Substitutions in a nanobody against a fungal small secreted protein

The target was a small secreted protein from a Sordariomycetes fungus, or possibly one domain of it. The site was a face of beta strands and the loops around it, with several aromatic side chains on offer.

Target sequence: MKFTTSLFALAAATGAVAAPSTPLEAVSMMVATPMWTIESMQRTCDKPDTTCTWNFKINTGSGAATACKYVVKASKNASQANGGPVKCGTFTVTSGWSGQFGPDNGFTTLSVVSNKKQIVYPSYTDKQVSGGKVVKPDQKYAPASLP

Starting nanobody (VHH, 126 residues): EVQLVESGGGVVQPGGSLRLSCAASGFTSDLYVLYWYRQAAGIERELIASITPGGLKRYVDSVKGRFTISRDNSENTMYLQMNSLRAEDTGLYYCARLRSLDIFGPLRNPRKHAYWGQGTLVTVSS

Backbone model:
């Protein structure tokens, strides 16, 4: 049966050209997109919840990690407030809190923008950062280029 | 132009499963929070789930444990895997994106500040 193999070859060739279907190509795409690590993320809020401090390091895999002390202030409910922009070394950090999924499902998304127009959006649930605990393991993100 | 196109809706029995797709074009989907909403007849659109650019997934309590949101950035497509479907899950399912890259914007009221698809109908009936 000399025709059945040709149909599989056509599908495989199309897939191999359009997608990273080979192990080497998949590995190359992962290596070509260096991951940023947000290290030792910790949010500490004061008792009246008027100041929350996010301490972390930004590790792009190139050079020393950049330490960041990112402060969010609000007259009340700072743990649920938007924040930034704040400079951390060459990075600009902003954040937004969302309660749109109900009181037990709150989360914060940060934007971390480099001076080379690369960006990551680290996200943390209220439960992950509650009580001032350090988020473990450190979270990794593939950066995207801003236009 | 920004476009969102839902597909994968259909008729299923209670306890069944469906996988919805939301194909995105005109933007890079991994820079935005993407949402799933549903709308039953005579009811306002209900937020179901979101996925952030960093991949954090959130769900309303009524679907938690049964539905899974995901995104394939290479296909610029978001998915909603719906398991253990119930009659109350019947409705028109929409995907949505915020109108700007500003993740601080209308997170509390995304329906006013989002792009919407046309919807895909899910019917759960015995």
């Amino acid at each position: 049966m000399k025709f059945t193999t040709s149909l599989f070859a056509l599908a495989a060739a199309t897939g191999a050209v359009a997608a990273p279907s080979t192990p080497l190509e998949a590995v190359s795409m992962m290596v070509a997109t260096p991951m940023w690590t947000i290290e030792s993320m910790q949010r500490t809020c004061d008792k009246p919840d008027t100041t929350c401090t996010w301490n972390f390091k930004i590790n792009t895999g190139s050079g020393a990690a950049t330490a960041c002390k990112y402060v969010v202030k609000a007259s009340k409910n700072a743990s649920q407030a938007n924040g930034g922009p704040v400079k951390c070394g060459t990075f600009t950090v902003t954040s937004g809190w969302s309660g749109q999924f109900g009181p037990d499902n709150g989360f914060t998304t940060l934007s971390v923008v480099s001076n080379k127009k690369q960006i990551v959006y680290p996200s943390y649930t209220d439960k992950q950062v509650s009580g001032g605990k350090v988020v473990k393991p450190d979270q990794k993100y593939a950066p995207a280029s801003l236009p | 132009e920004v476009q969102l196109v839902e597909s994968g809706g259909g008729v299923v029995q209670p306890g069944g499963s469906l996988r919805l797709s939301c194909a995105a074009s005109g933007f890079t989907s991994d820079l935005y929070v993407l949402y799933w909403y549903r709308q039953a007849a005579g009811i306002e659109r209900e937020l179901i789930a979101s996925i952030t650019p960093g991949g954090l997934k959130r769900y309303v309590d009524s679907v938690k444990g049964r539905f899974t949101i995901s995104r394939d950035n290479s296909e610029n497509t978001m998915y909603l895997q719906m398991n253990s479907l119930r009659a109350e899950d019947t409705g028109l399912y929409y995907c949505a994106r915020l109108r700007s890259l500003d993740i601080f914007g209308p997170l509390r009221n995304p329906r006013k500040h989002a792009y919407w698809g046309q919807g895909t109908l899910v019917t759960v009936s015995s």

All structures and binding effects described here were predicted, and none was measured. Numbering is sequential along each chain and follows no antibody scheme. Each mutant was built on and compared with the best design so far, called the reference.

The first mutant was F104R in CDR3, where the phenylalanine lay against target N82, T94, S95 and G96. By the model it was far more likely to bind, and it became the reference. Arginine stayed against target N82 and T94, and added hydrogen bonds from its own backbone to N82 and from its side chain to the backbone of target G84. This polar edge probably suited a long hydrogen bond donor better than a ring.

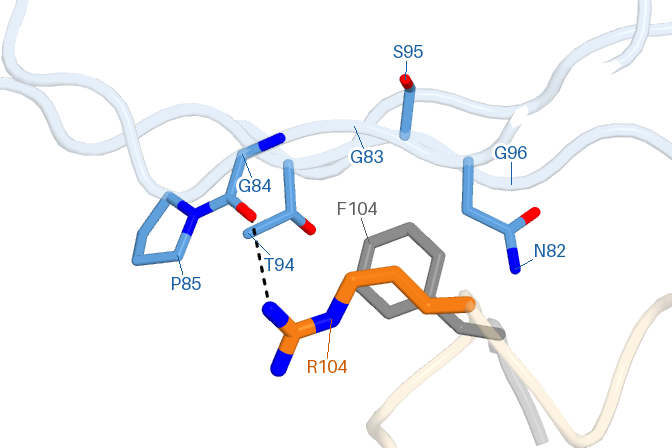
F104R near target N82, G84 and T94, with the old side chain gray, the new one orange and target residues blue. Throughout, dashed lines are the polar contacts of just the one model drawn; the description keeps to bonds found in a majority of the models.

In CDR2, T52Y replaced a threonine that hydrogen bonded to target S123. Predicted binding became less likely. Tyrosine rested on target F107 and T109 instead, and binder L56 lost contact with target T125, so the rigid ring may have been awkward to accommodate.

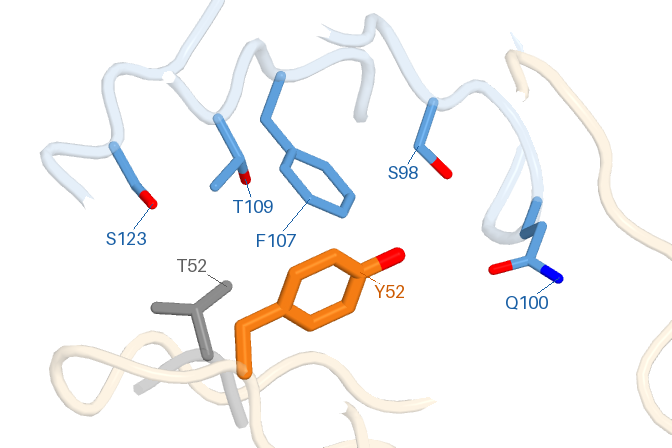
T52Y with target F107, T109 and S123.

R58L changed a CDR2 arginine that touched target F101, N105 and F107 and hydrogen bonded to N105. The model rated it less likely to bind. Leucine kept only the aromatic contacts, and a wholly nonpolar side chain may have been a poor neighbor for the asparagine.

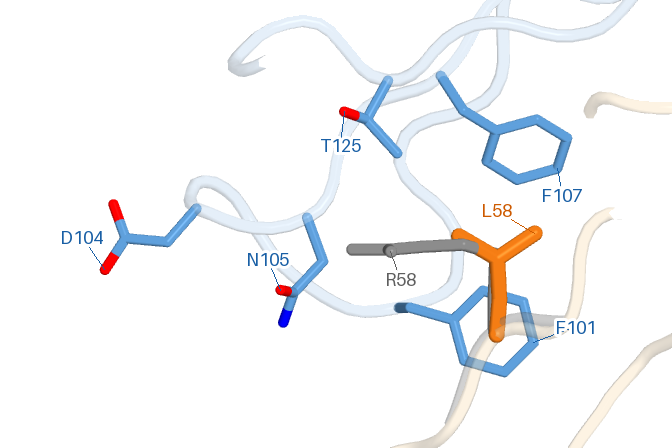
R58L with target F101, N105 and F107.

D102N altered a CDR3 aspartate that had no consistent contact with the target. This mutant was far less likely to bind, by the model. Asparagine made none either, so the contacts did not explain the result. The charge might have helped shape the loop.

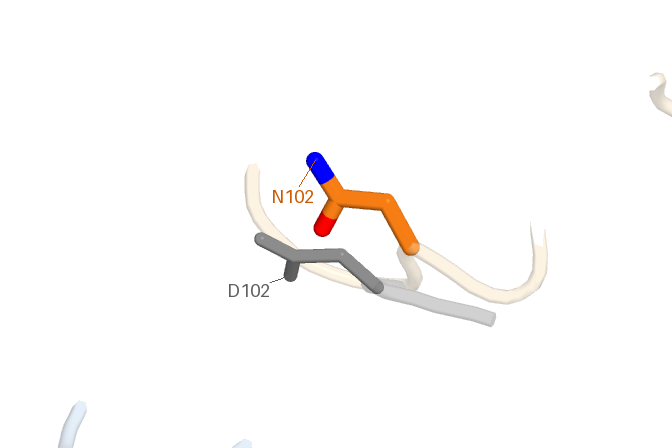
D102N, with no target residue close enough to draw.

Next door, L101F replaced a leucine that grazed target Y121 and L146. Binding was computed to be less likely. The new ring settled against target Y121, and why that closer contact did not help was unclear.

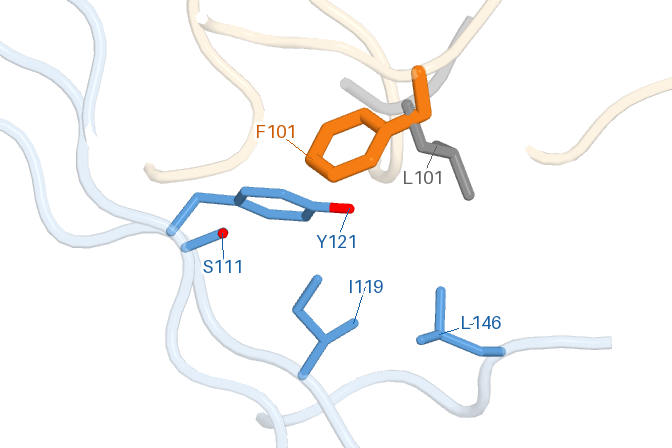
L101F with target Y121 and L146.

I103T+R104H changed both the CDR3 isoleucine lying on target S95 and Y121 and the arginine bonded to target N82 and G84. The pair came out far less likely to bind in the model. The nanobody shifted, with threonine only brushing target T109 and Y121 and histidine sitting on target S95, G96 and T109. Thinner packing and the loss of arginine's bonds could both have contributed.

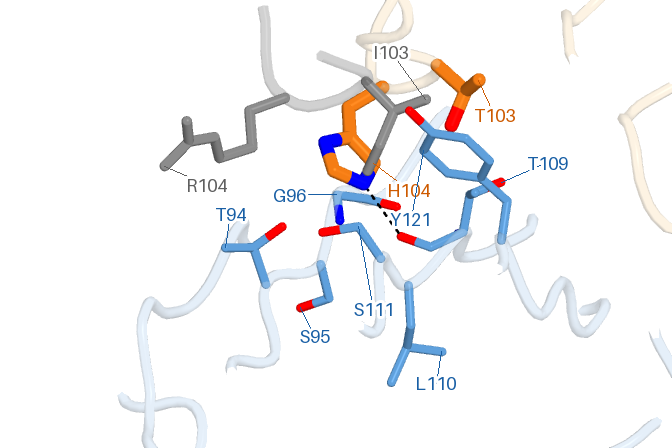
I103T+R104H with target S95, G96, T109 and Y121, the old binder laid onto the new pose.

S50R went into CDR2, where the serine sat against target F101. The model judged binding far less likely. It could not place the nanobody reliably, which left no contacts to interpret, though arginine may simply have been too large.

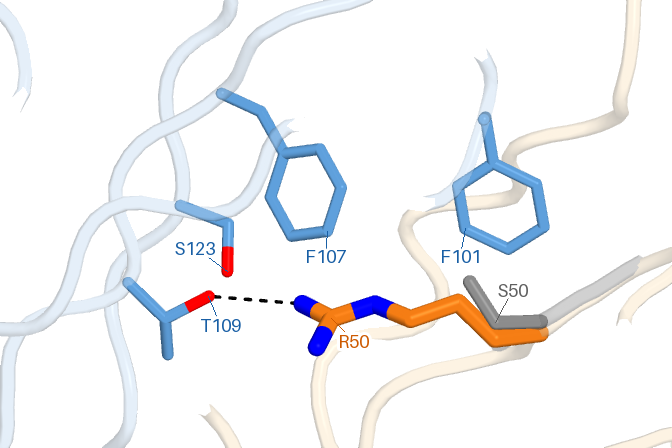
S50R with target F101 and F107.

I103L+R104L again replaced the isoleucine on target S95 and Y121 and the arginine at target N82, G84 and T94. It was predicted to be far less likely to bind. In a shifted pose, binder L103 met target T109 and Y121, while binder L104 touched only target G96. Losing arginine's hydrogen bonds was a plausible cause, but the substitutions were not separated.

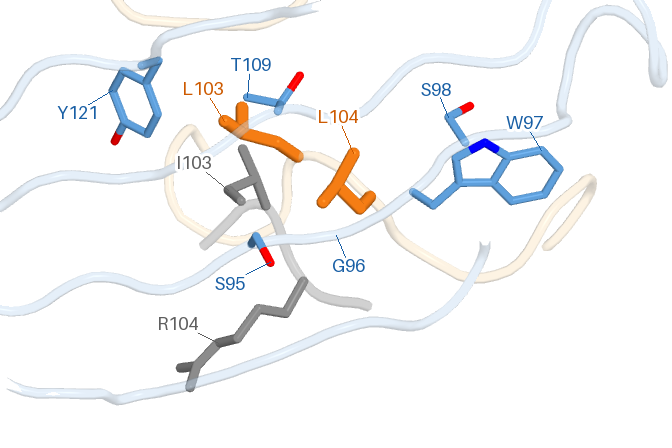
I103L+R104L with target G96, T109 and Y121, the old binder laid onto the new pose.

Further along CDR3, N109L replaced an asparagine in faint contact with target Q100. The modelled likelihood of binding fell. Leucine found no steady partner, the pose moved, and binder R104 traded its bond to target G84 for contact with target G96, suggesting an indirect effect through the loop.

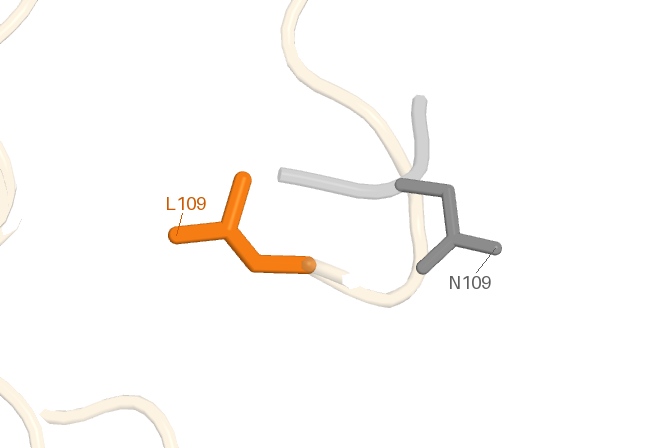
N109L, the old binder laid onto the new pose, with no target residue close enough to draw.

L31I+T52M combined substitutions at a CDR1 leucine touching target A144 and the CDR2 threonine bonded to target S123. The model found this mutant more likely to bind, and both joined F104R in the reference. The backbone of binder I31 hydrogen bonded to target Y121, and methionine lay on target F107, as flexible nonpolar chains often do on rings. Either or both could have supplied the gain.

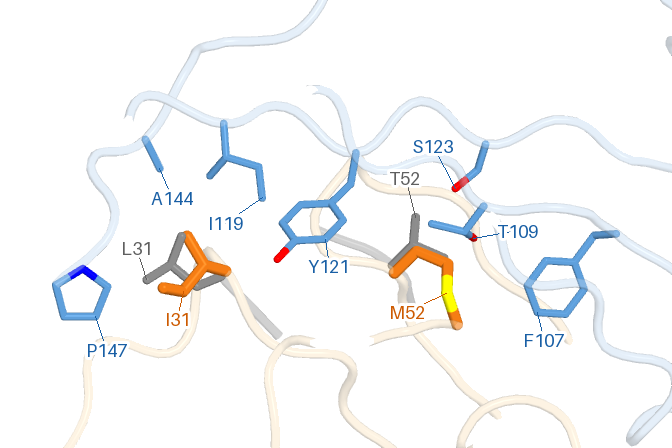
L31I+T52M with target F107, Y121, S123 and A144.

R104L, now alone, removed the arginine that touched target T94 and bonded to target N82 and G84. Binding was less likely, by the model. Leucine lay on target T94 and S95, the pose shifted, and binder I31 lost its bond to target Y121. Nonpolar contact apparently could not replace the hydrogen bonds.

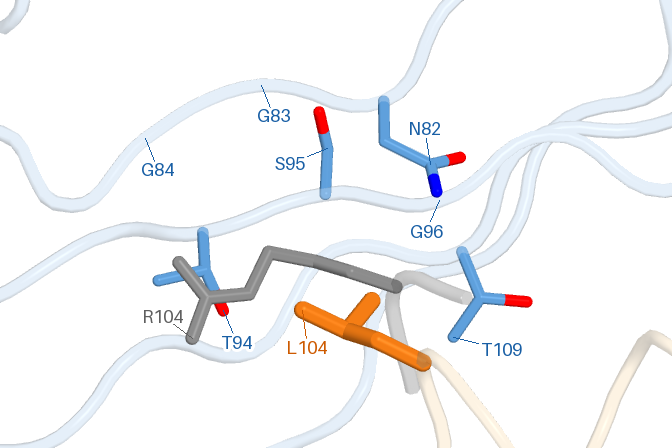
R104L with target N82, G84, T94 and S95.

R58W replaced the arginine that lay across target F101 and F107 and bonded to both the side chain and backbone of target N105. This made predicted binding far less likely. Tryptophan touched only target F101, binder D61 and K64 lost their bonds to target N105, and binder L56 left target F107. The bulky ring probably disturbed the whole patch.

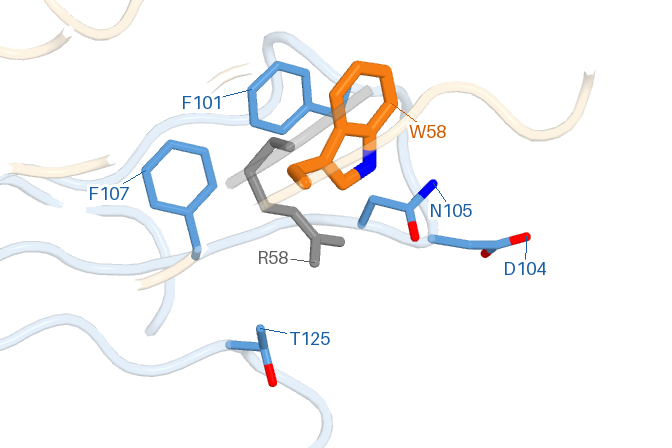
R58W with target F101, N105 and F107.

M52L+R104L exchanged the methionine on target F107 and the arginine bonded to target N82 and G84. The model made this mutant less likely to bind. Binder L52 still touched target F107, but L104 lay on target T94 and S95 without hydrogen bonds. Since R104L had been a setback alone, it probably accounted for much of this one.

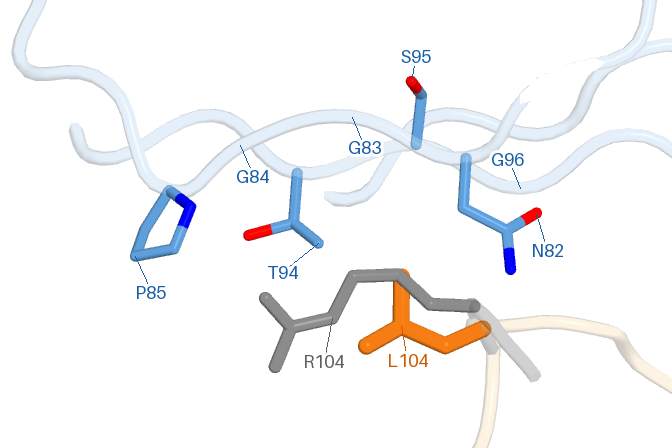
R104L from the double mutant, with target N82, G84, T94 and S95.

S50Y returned to the serine against target F101. It was far less likely to bind, according to the model. Tyrosine reached target F101 and F107, but binder M52 and L56 both came off the latter, and binder K64 lost its bond to target N105. The ring seemed to crowd out its neighbors.

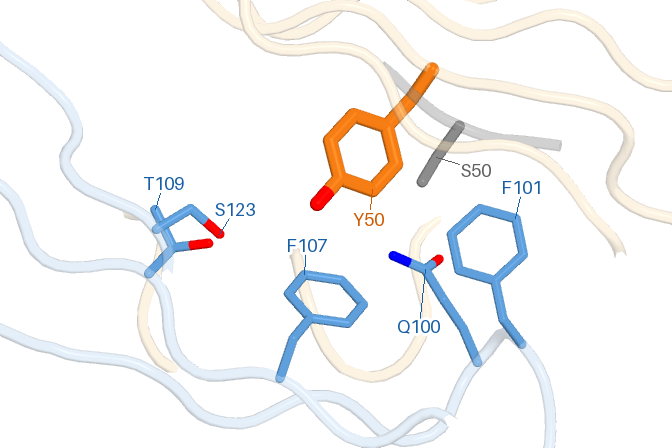
S50Y with target F101 and F107.

R58T was another substitution of the arginine contacting target F101, F107 and N105. The predicted likelihood of binding was about unchanged, and the reference kept arginine. Threonine held both aromatic contacts without bonding to target N105, so those bonds appeared dispensable given a small, partly polar replacement.

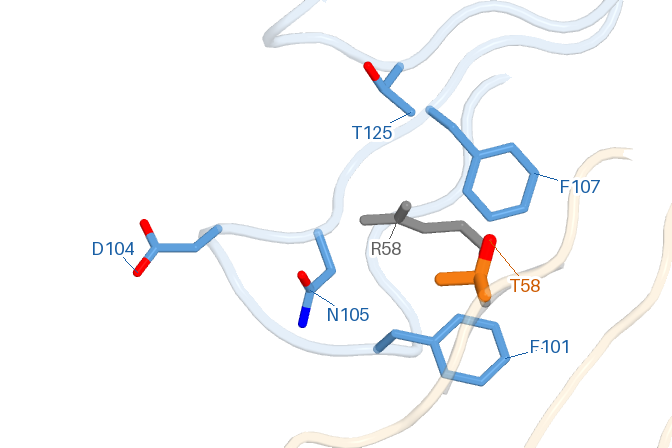
R58T with target F101, N105 and F107.

L101I+L107F changed two CDR3 leucines. The first skimmed target Y121, L146 and P147, while the second touched target G96 and made a backbone hydrogen bond to target S98. By the model, the mutant was about as likely to bind as the reference, and it was not kept. Isoleucine stayed peripheral, and phenylalanine spread over target G96, W97, S98, F107 and T109 without the backbone bond. Gains and losses may have cancelled.

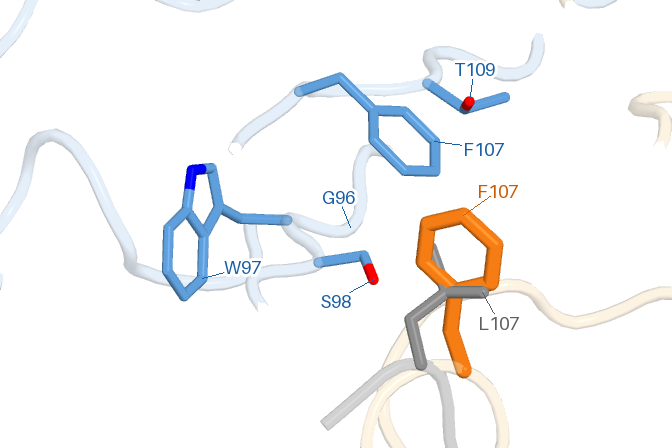
L107F with target G96, W97, S98, F107 and T109.

G54A added a methyl group to a CDR2 glycine that lightly touched target Y121 and Y141. Computed binding became less likely. Alanine made firmer contact with target Y141, which did not explain the drop. The turn may have needed glycine's backbone freedom.

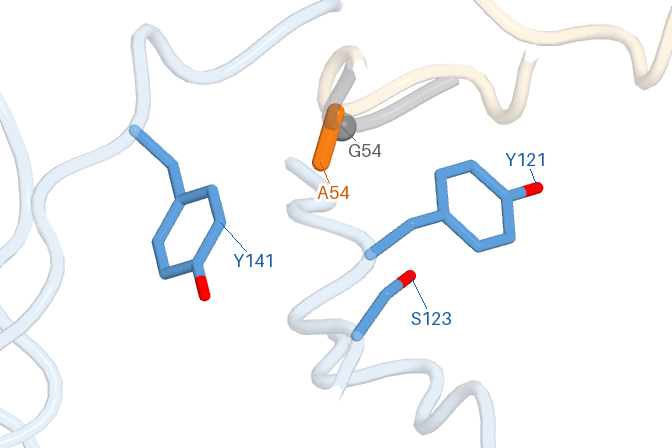
G54A with target Y121 and Y141.

R58Q+L107G replaced the arginine at target F101, F107 and N105 and the leucine at target G96 and S98. The model rated the pair less likely to bind. Glutamine kept the aromatic contacts and the bond to the target N105 backbone, whereas glycine only grazed target Q100. Binder I31 and R104 lost their hydrogen bonds, perhaps because glycine loosened CDR3, although it was not tested alone.

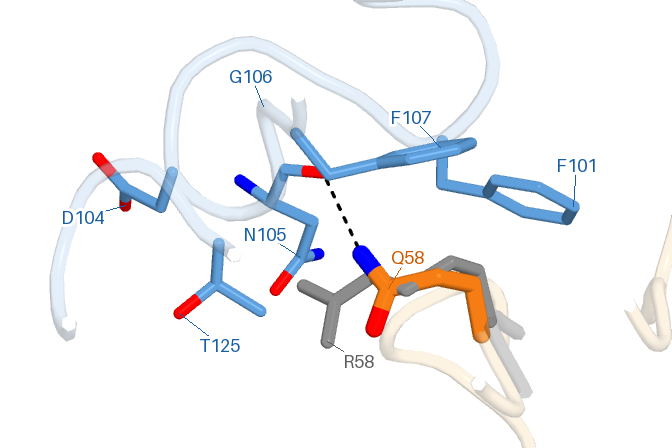
R58Q with target F101, N105 and F107.

The best design overall was L31I+T52M+F104R, which had a confidently predicted interface and was far more likely to bind than the start, by the model.

Final sequence: EVQLVESGGGVVQPGGSLRLSCAASGFTSDIYVLYWYRQAAGIERELIASIMPGGLKRYVDSVKGRFTISRDNSENTMYLQMNSLRAEDTGLYYCARLRSLDIRGPLRNPRKHAYWGQGTLVTVSS

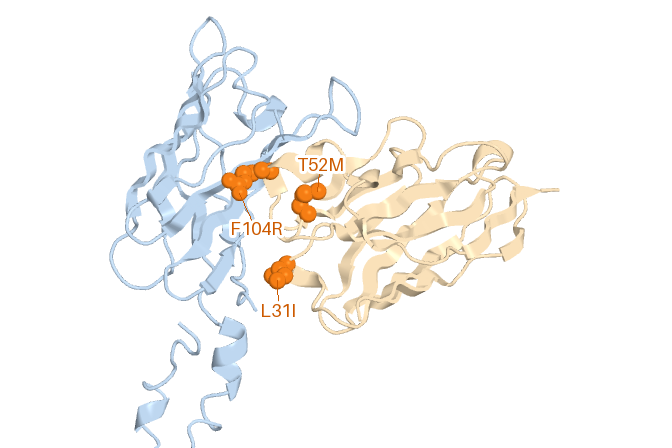
The whole final complex, target pale blue and binder pale orange, with the L31I, T52M and F104R side chains as orange spheres.

For this target, the predictions most clearly favored arginine at binder position 104, hydrogen bonding to the loop around target N82 and G84. They also favored covering target F101 and F107 with binder L47, S50, M52, L56, R58 and V60, while binder D61 and K64 bonded to target N105. Within that patch, they preferred a small residue at 50, arginine or threonine at 58, and methionine at 52 when paired with isoleucine at 31. Binder I31, P53 and I103 engaged target Y121, and binder L107 lay along target G96 and S98.

The predictions argued against large side chains at binder position 50, aromatic rings at 52, 58 and 101, and nonpolar residues at 104. They also favored keeping binder G54, D102 and N109, even though these made little or no contact with the target.